# A minibinder against a SprT-like domain

The starting design was a helical minibinder of 77 residues that leaned on its target, a SprT-like domain-containing protein from Actinomycetaceae, mainly with its second and fourth helices.

Target sequence: MEMAKAASMARELMDGHGLHGWRLDFDRARRRAGVTRYAERTISLSSLIVPLCTVDQVRDTVLHEIAHALVGPEHGHDPVWKKMAVKLGALPRASARGLPMPPAPWIGRCPEGHTVERFRRPRSPVSCARCSPRFDKRFQLRWVRR

Starting design: GVALKELEKALRKVYREAKKKGLDFEDMLIKMEEAAEKLLKKYGSELLSQIDGIDDDASADDIAMFYIERYEEEEKR

Folding the sequences together gives this model.
């Protein structure tokens, strides 16, 4: 979804649910699409994930964060949050499975062609878990920095 | 450095508390990000230069994921 359209839609949704005093901004998160920052009264969306999402995925992300804002910091993804999420038309899930995510900085490749991603390069040898359930040197991952 | 020691102390505390409380991964990640962001605002690029193997433009989310992976690796040993 184009960033300017996502910002406009998010602002309209926030205002429509009583969050006029809340800020909307963007960050560079790679592993979550949005966050509710209670102390700053801010909803942040990922500038790396939003462009990869459909309109429906962005709407669900925004409503998910609005539900957090409305119920307060003590709930996480508990039944109180889930009830609010359903009321707003968001999926009542702790995370939005299936969202597109940017890659991690390190890619491990095995000789069979399988890949693994990591934010930190492993300090010890790692083998492909898909090829063998235990460490097996024949399937050792080779790590490359993206 | 001082910045790195402060970060690692804060992040380990957050990680341990999240595990003790049984928080799901996303809730733990957000708490780790909040701690990392506070230190990143305080120290800026000096902090990033002290973290071996992290990008010089890493976000608080990147720092959080870096340390989650480190702590999970330590637990397997």
């Amino acid at each position: 979804m184009e960033m300017a359209k996502a910002a406009s839609m998010a602002r309209e949704l926030m205002d429509g649910h009583g969050l006029h005093g809340w800020r909307l901004d963007f960050d560079r998160a790679r592993r979550r699409a949005g966050v509710t920052r209670y102390a700053e009264r801010t909803i942040s969306l990922s500038s790396l994930i939003v462009p990869l999402c459909t309109v429906d995925q962005v709407r669900d992300t925004v409503l998910h964060e609005i539900a957090h804002a409305l119920v307060g910091p003590e709930h996480g993804h508990d039944p109180v949050w889930k009830k609010m999420a359903v009321k707003l038309g968001a999926l009542p899930r702790a995370s939005a499975r299936g969202l597109p995510m940017p890659p991690a900085p390190w890619i491990g490749r095995c000789p069979e062609g399988h890949t693994v991603e990591r934010f930190r390069r492993p300090r010890s040898p790692v083998s492909c878990a898909r090829c063998s359930p235990r460490f097996d040197k024949r399937f050792q991952l080779r790590w490359v920095r993206r | 450095g001082v910045a790195l020691k402060e970060l690692e102390k804060a992040l380990r505390k957050v990680y341990r508390e999240a595990k003790k409380k049984g928080l799901d991964f996303e809730d733990m990640l957000i708490k780790m990000e909040e701690a990392a962001e506070k230190l990143l605002k305080k120290y800026g690029s000096e902090l990033l230069s002290q973290i071996d193997g992290i990008d010089d433009d890493a976000s608080a989310d990147d720092i959080a994921m870096f340390y989650i992976e480190r702590y999970e690796e330590e637990e397997k040993r």

Helix 2 lay against the target's Arg31, Arg32, Val35 and Ser95. Helix 4 ran from the target's Ala29 and Arg30 to the stretch from Arg118 to Arg120, while a binder loop reached the target's Arg145. All structures and outcomes here were computed, and none was confirmed by experiment. Each round altered the best design so far, called the template.

## Helix 2 and the connecting loop

Round 1 combined D27S in helix 2 with S59T in the loop before helix 4. Asp27 had only brushed the target's Gly76 and His77, as Ser59 had its Arg28. The modelled interaction got stronger, and the variant became the template. Ser27 formed a hydrogen bond to His77, the binder's Asp24 and Glu26 settled against the target's Ala94 and His77, respectively, and Thr59 still grazed Arg28. The small hydroxyl side chain may have let helix 2 seat better, although the two changes were not separated.

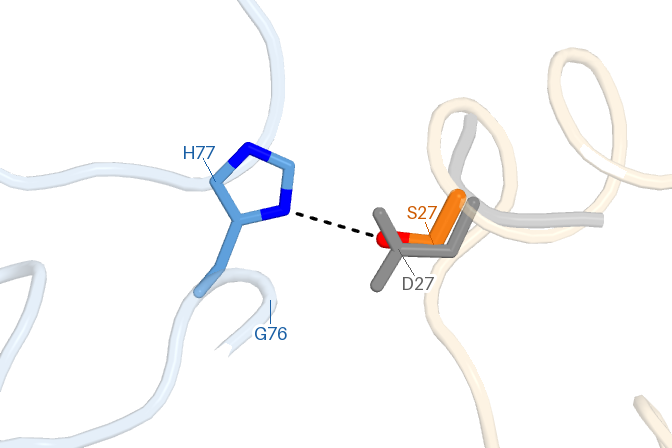
D27S beside the target's Gly76 and His77, with the old side chain gray, the new one orange and target residues blue. These views use one predicted model apiece and draw its polar contacts as dashes; the text follows the consensus of the predictions, so the two can differ.

Round 2 introduced E26Q, D52E and E69I. Glu26 had hydrogen-bonded to the target's His77, near the like charge of its Glu65, and Asp52 had formed a salt bridge with its Arg123. Glu69, in helix 4, had packed against the target's Arg118 and Phe119 and hydrogen-bonded to the backbone of Phe119 and Arg120. The variant was far less likely to bind, by the model, and the template stayed. No reliable pose emerged. An isoleucine side chain cannot form hydrogen bonds, which offered one explanation.

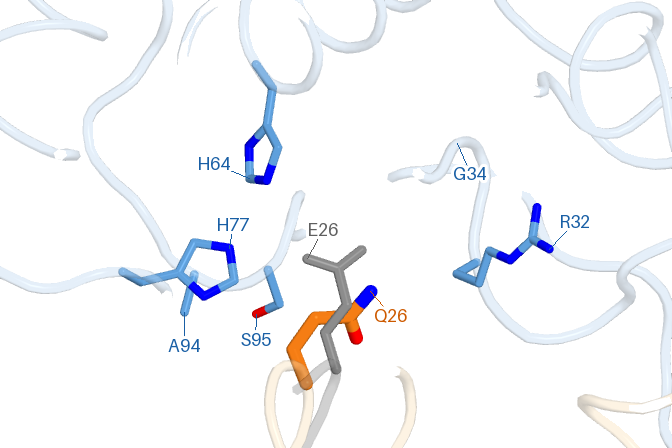
E26Q among the target's Arg32, His64, His77 and Ser95.

## Helix 4 and its approach

Round 3 paired M65S with E69D, shortening both the methionine that rested on the target's Arg31 and Phe119 and the glutamate that held its backbone. This was predicted to destabilize the complex severely and was dropped. The binder could not be placed with confidence. Serine offers little packing surface, and aspartate, though still acidic, may have fallen short of the backbone.

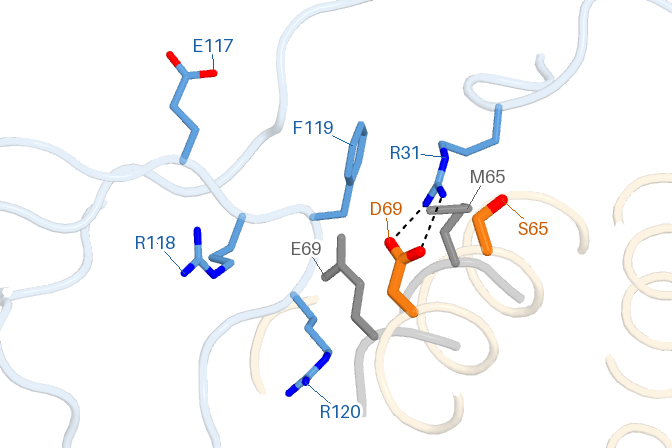
M65S and E69D near the target's Arg31, Arg118, Phe119 and Arg120.

In round 4, K5E reversed a charge in helix 1, where Lys5 had no lasting target contact, and T59S restored serine at the position that grazed Arg28. The model rated this design more likely to bind, making it the template. Glu5 made no steady contact either, and Ser59 only grazed Arg28, so the contacts did not explain the gain. A more negative binder may simply have suited this arginine-rich surface.

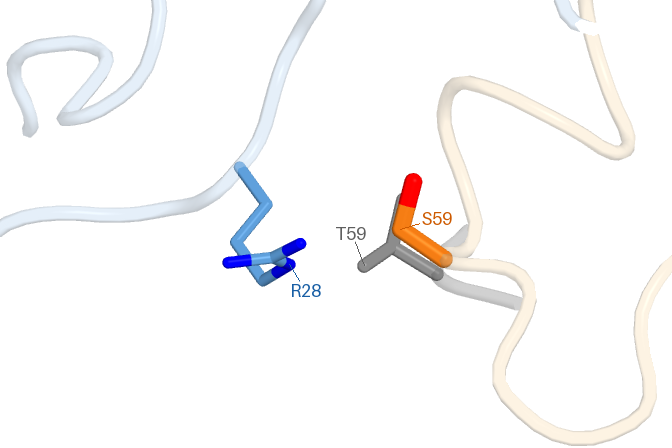
T59S next to the target's Arg28.

Round 5 brought S59T, D62Q and F66H. Ser59 had lain at the fringe of Arg28, Asp62 had formed a salt bridge with the target's Arg30, and Phe66 had packed against its Arg120. The trio was predicted to stabilize the complex, and the new template carried it along with Glu5 and Ser27. Thr59 and Gln62 both hydrogen-bonded to Arg30, Gln62 also packed against it, and the binder's Asp61 now supplied a salt bridge. His66 kept the contact with Arg120, Glu73 gained one with the target's Pro122, and Ser27's bond to His77 reappeared. The fuller polar network around Arg30 plausibly helped, though no single change could be credited.

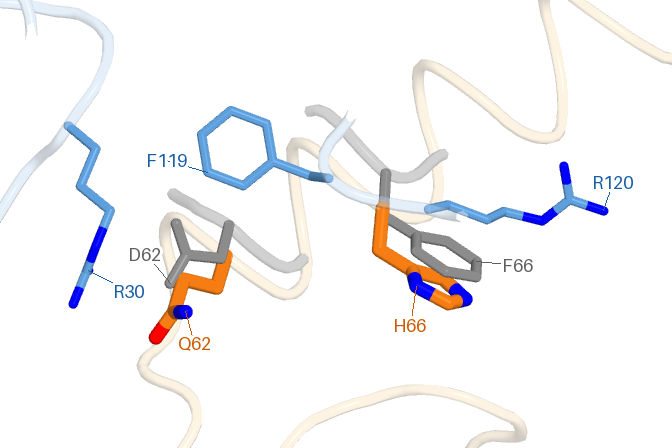
D62Q and F66H with the target's Arg30, Phe119 and Arg120.

## Contacts around the target's Arg31 and Arg120

Round 6 joined L29A to E69D. Leu29, in helix 2, had lain against the target's Arg31 and Arg32, and Glu69 had bonded to the backbone of Phe119 and Arg120. The modelled interaction became much weaker, so the round 5 template remained. No dependable pose was found. Arginine has a hydrocarbon stem against which leucine can pack, and alanine probably left that surface bare, adding to any loss of reach at position 69.

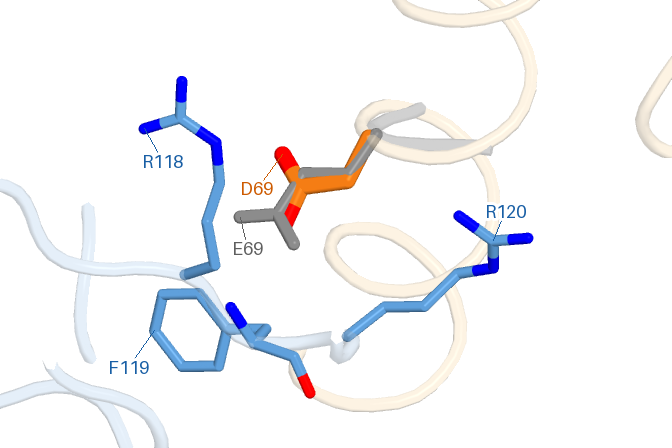
E69D, overlaid on the template's pose, by the target's Arg118, Phe119 and Arg120.

Round 7 tested S27T, at the serine bonded to His77, with E69K, at the glutamate bonded to the target's backbone. By the model, binding was far less likely, and neither change was kept. The placement was uncertain. Threonine retained a hydroxyl, whereas lysine put a positive charge between Arg118 and Arg120 and could not accept hydrogen bonds, making it the likelier cause.

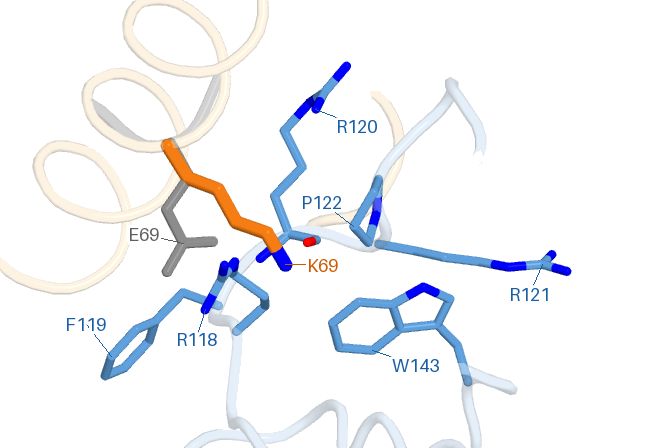
E69K, overlaid on the template's pose, facing the target's Arg118, Phe119 and Arg120.

Round 8 made two chemically conservative changes, D52E and E73Q. Asp52 had paired with the target's Arg123. Glu73, in helix 4, had formed a salt bridge with Arg120, packed against Pro122 and hydrogen-bonded to the backbone of Arg123 and Ser124. The prediction was a large destabilization, and the template stood. With no trustworthy pose, the cause could only be inferred: glutamine gave up the charge, and the longer acid at position 52 may have fitted poorly.

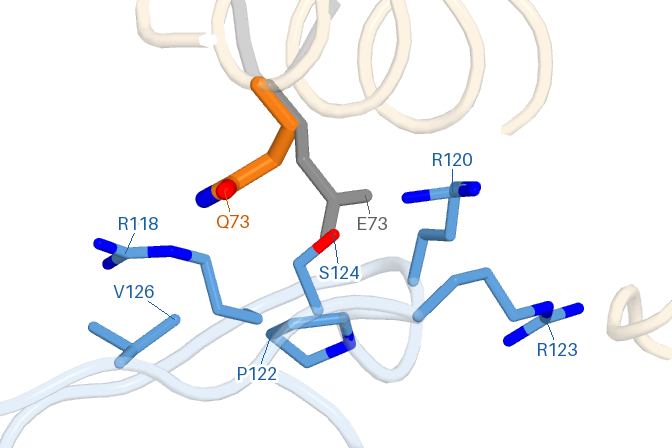
E73Q, overlaid on the template's pose, near the target's Arg120, Pro122, Arg123 and Ser124.

In round 9, L29R replaced the leucine lying on Arg31 and Arg32, and E73Y replaced the glutamate spanning Arg120 to Ser124. The modelled interaction weakened sharply and the variant was discarded. It had no convincing pose. The new arginine would have faced like charges, and tyrosine could not have supplied the salt bridge.

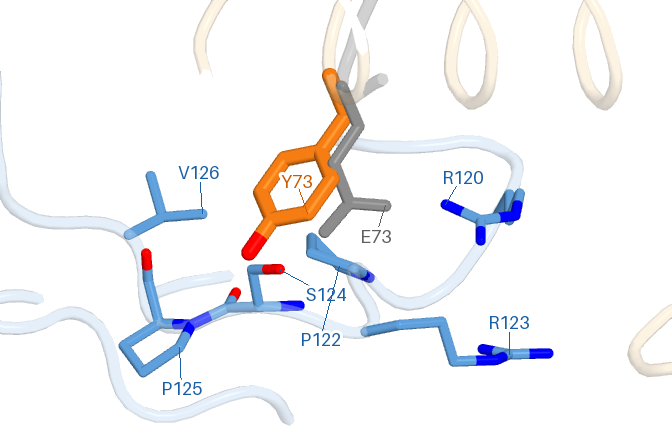
E73Y, overlaid on the template's pose, beside the target's Arg120 and Pro122 to Val126.

Round 10 exchanged acids for hydrophobic residues through E33L and E69M. Glu33, in helix 2, had formed a salt bridge with the target's Arg32, while Glu69 had held the backbone at Phe119 and Arg120. The pair was predicted to destabilize the complex greatly and was not retained. The model settled on no clear arrangement. Methionine is long enough to replace glutamate but lacks its carboxylate, suggesting that length alone was insufficient.

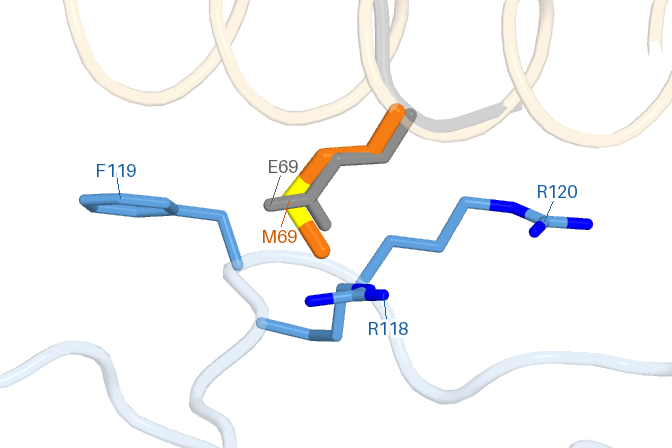
E69M, overlaid on the template's pose, against the target's Arg118, Phe119 and Arg120.

Round 11 applied L29Y and M65E to residues that both packed on Arg31, with Leu29 also touching Arg32 and Met65 touching Phe119. The design became much less likely to bind, by the model, leaving the template in place. Its pose was unresolved. Tyrosine may have been too bulky, and glutamate too polar against Phe119, despite the arginines nearby.

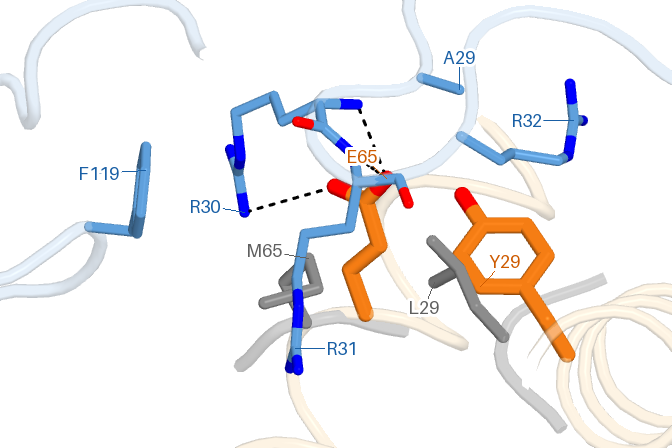
L29Y and M65E around the target's Arg30, Arg31, Arg32 and Phe119.

Round 12 altered helix 4 with Q62M, M65F and R70Q. Gln62 had bonded to Arg30, Met65 had rested on Arg31 and Phe119, and Arg70 had packed against Arg120. A far weaker modelled interaction ruled out the set. No firm pose was obtained. Methionine could not replace Gln62's hydrogen bond, and a rigid ring may not have fitted where flexible Met65 had.

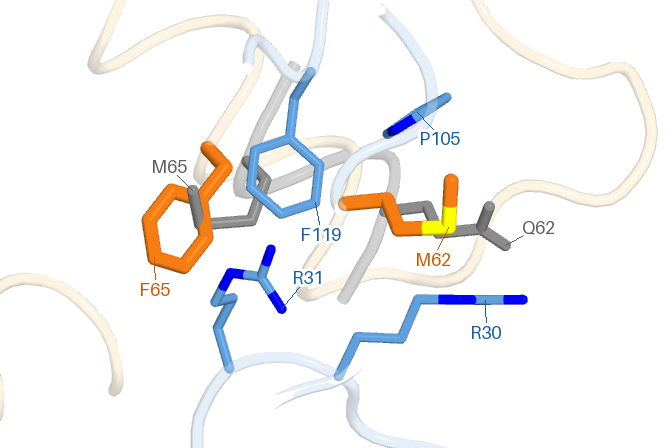
Q62M and M65F near the target's Arg30, Arg31 and Phe119.

## Contacts along the flanks

Round 13 comprised E26D, I30Y and D52N. In this template Glu26 packed against the target's Arg32 and Ser95, Ile30 against its Val35, and Asp52 paired with Arg123. These changes were predicted to be strongly destabilizing and were left behind. The binder's position was indeterminate. Shorter reach, crowding at Val35 or the lost charge could each have contributed.

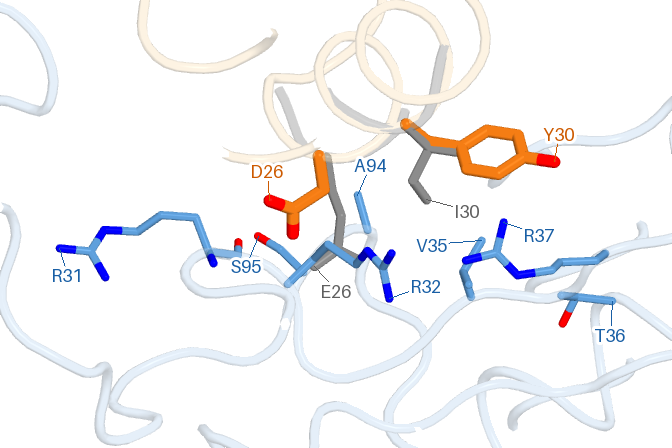
E26D and I30Y, overlaid on the template's pose, by the target's Arg32, Val35 and Ser95.

Round 14 coupled H66M, at the histidine lying on Arg120, with E73D, at the glutamate linking Arg120 to the backbone of Arg123 and Ser124. The model found binding much less likely, and the template was unchanged. Met66 packed against Phe119 and Arg120, but Asp73 abandoned the old contacts for the target's Arg118 and Val126. The binder's Arg70 and Lys76 came close to like charges, and its Asp55, Thr59 and Asp61 lost polar links, though its Glu37 gained a salt bridge to the target's Arg37. The shorter acid may have shifted the whole helix.

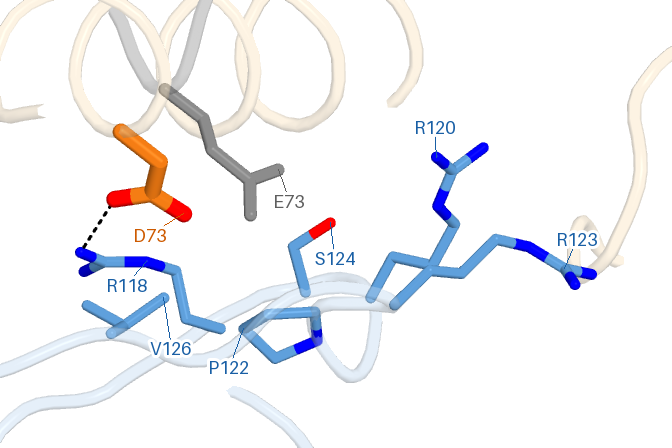
E73D among the target's Arg118, Arg120, Arg123, Ser124 and Val126.

Round 15 combined D61K with E69M. Asp61 had touched the target's Ala29 and engaged both the backbone and the charge of Arg30, and Glu69 had bonded to the backbone farther along helix 4's path. The modelled interaction was far weaker, and the variant was set aside. The binder moved to a different site, with Lys61 against the target's Ala4 and Ser8 and Met69 on its Met3. Losing both acids probably removed much of what held the original pose.

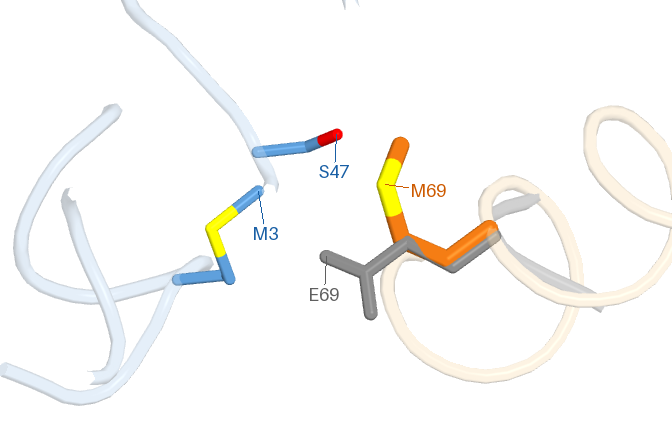
E69M, with the earlier binder overlaid on the variant's pose, and the target's Met3 and Ser47.

Round 16 introduced E33R and R70G, where Glu33 had paired with Arg32 and Arg70 had lain on Arg120. Heavy destabilization was predicted, so the template carried on. No credible pose resulted. Arg33 would have turned attraction into repulsion, while glycine removed packing and tends to loosen helices.

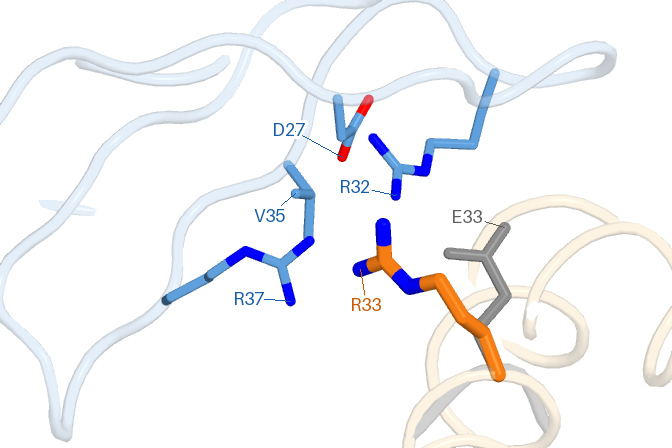
E33R, overlaid on the template's pose, near the target's Arg32, Val35 and Arg37.

Round 17 placed leucines through I30L and R70L, at the residues packed against Val35 and Arg120, respectively. The modelled interaction got weaker, and the changes were not adopted. Both leucines kept those contacts, Leu30 also reached Arg32, and new polar links formed to the target's Arg31, Arg37 and Arg145. However, the binder's Glu26 and Leu29 lost Arg32, and Asp52 lost Arg123. These rearrangements apparently cost more than they returned.

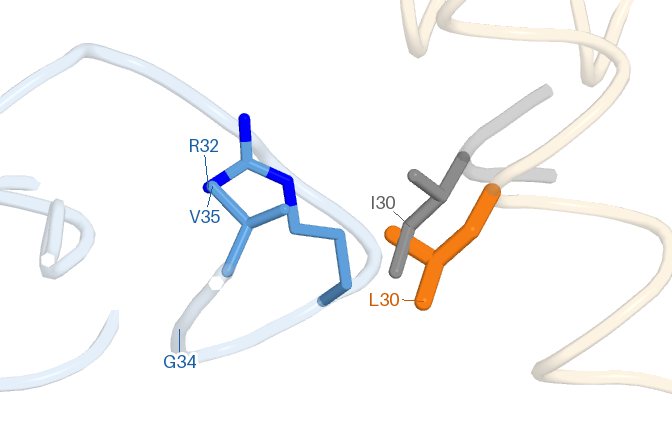
I30L beside the target's Arg32, Gly34 and Val35.

## The resulting interface

The best design came from round 5 and differed from the start by K5E, D27S, S59T, D62Q and F66H. By the model, it was far more likely to bind than the starting design, and its interface was predicted with confidence.

Final design: GVALEELEKALRKVYREAKKKGLDFESMLIKMEEAAEKLLKKYGSELLSQIDGIDDDATADQIAMHYIERYEEEEKR

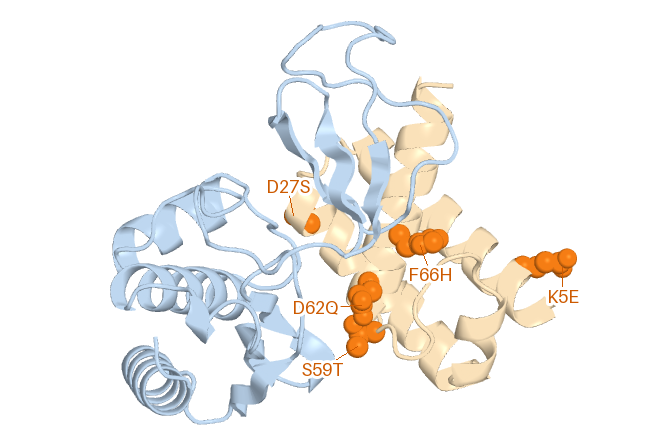
The final complex, with the target pale blue, the binder pale orange and side chains that differ from the start as orange spheres.

The predictions favored a binder that met this arginine-rich target with precisely placed acids. Glu69 and Glu73 had the length and charge to hold the target's backbone between Phe119 and Ser124, and every variant replacing either fared far worse in the model. The binder's Glu33, Asp52, Asp55 and Asp61 paired with the target's Arg32, Arg123, Arg145 and Arg30, respectively.

Between these charges, the model preferred medium-sized, nonaromatic hydrophobic residues: Leu29 and Met65 on the target's Arg31, and Ile30 on its Val35. Neutral polar side chains suited the remaining sites, with Ser27 at His77, Thr59 and Gln62 at Arg30, and His66 at Arg120.

Because changes always came in groups, these preferences remained inferences. The predictions argued against adding positive charge opposite the arginines, neutralizing or resizing the interface acids, and making the packing residues much smaller, bulkier or charged.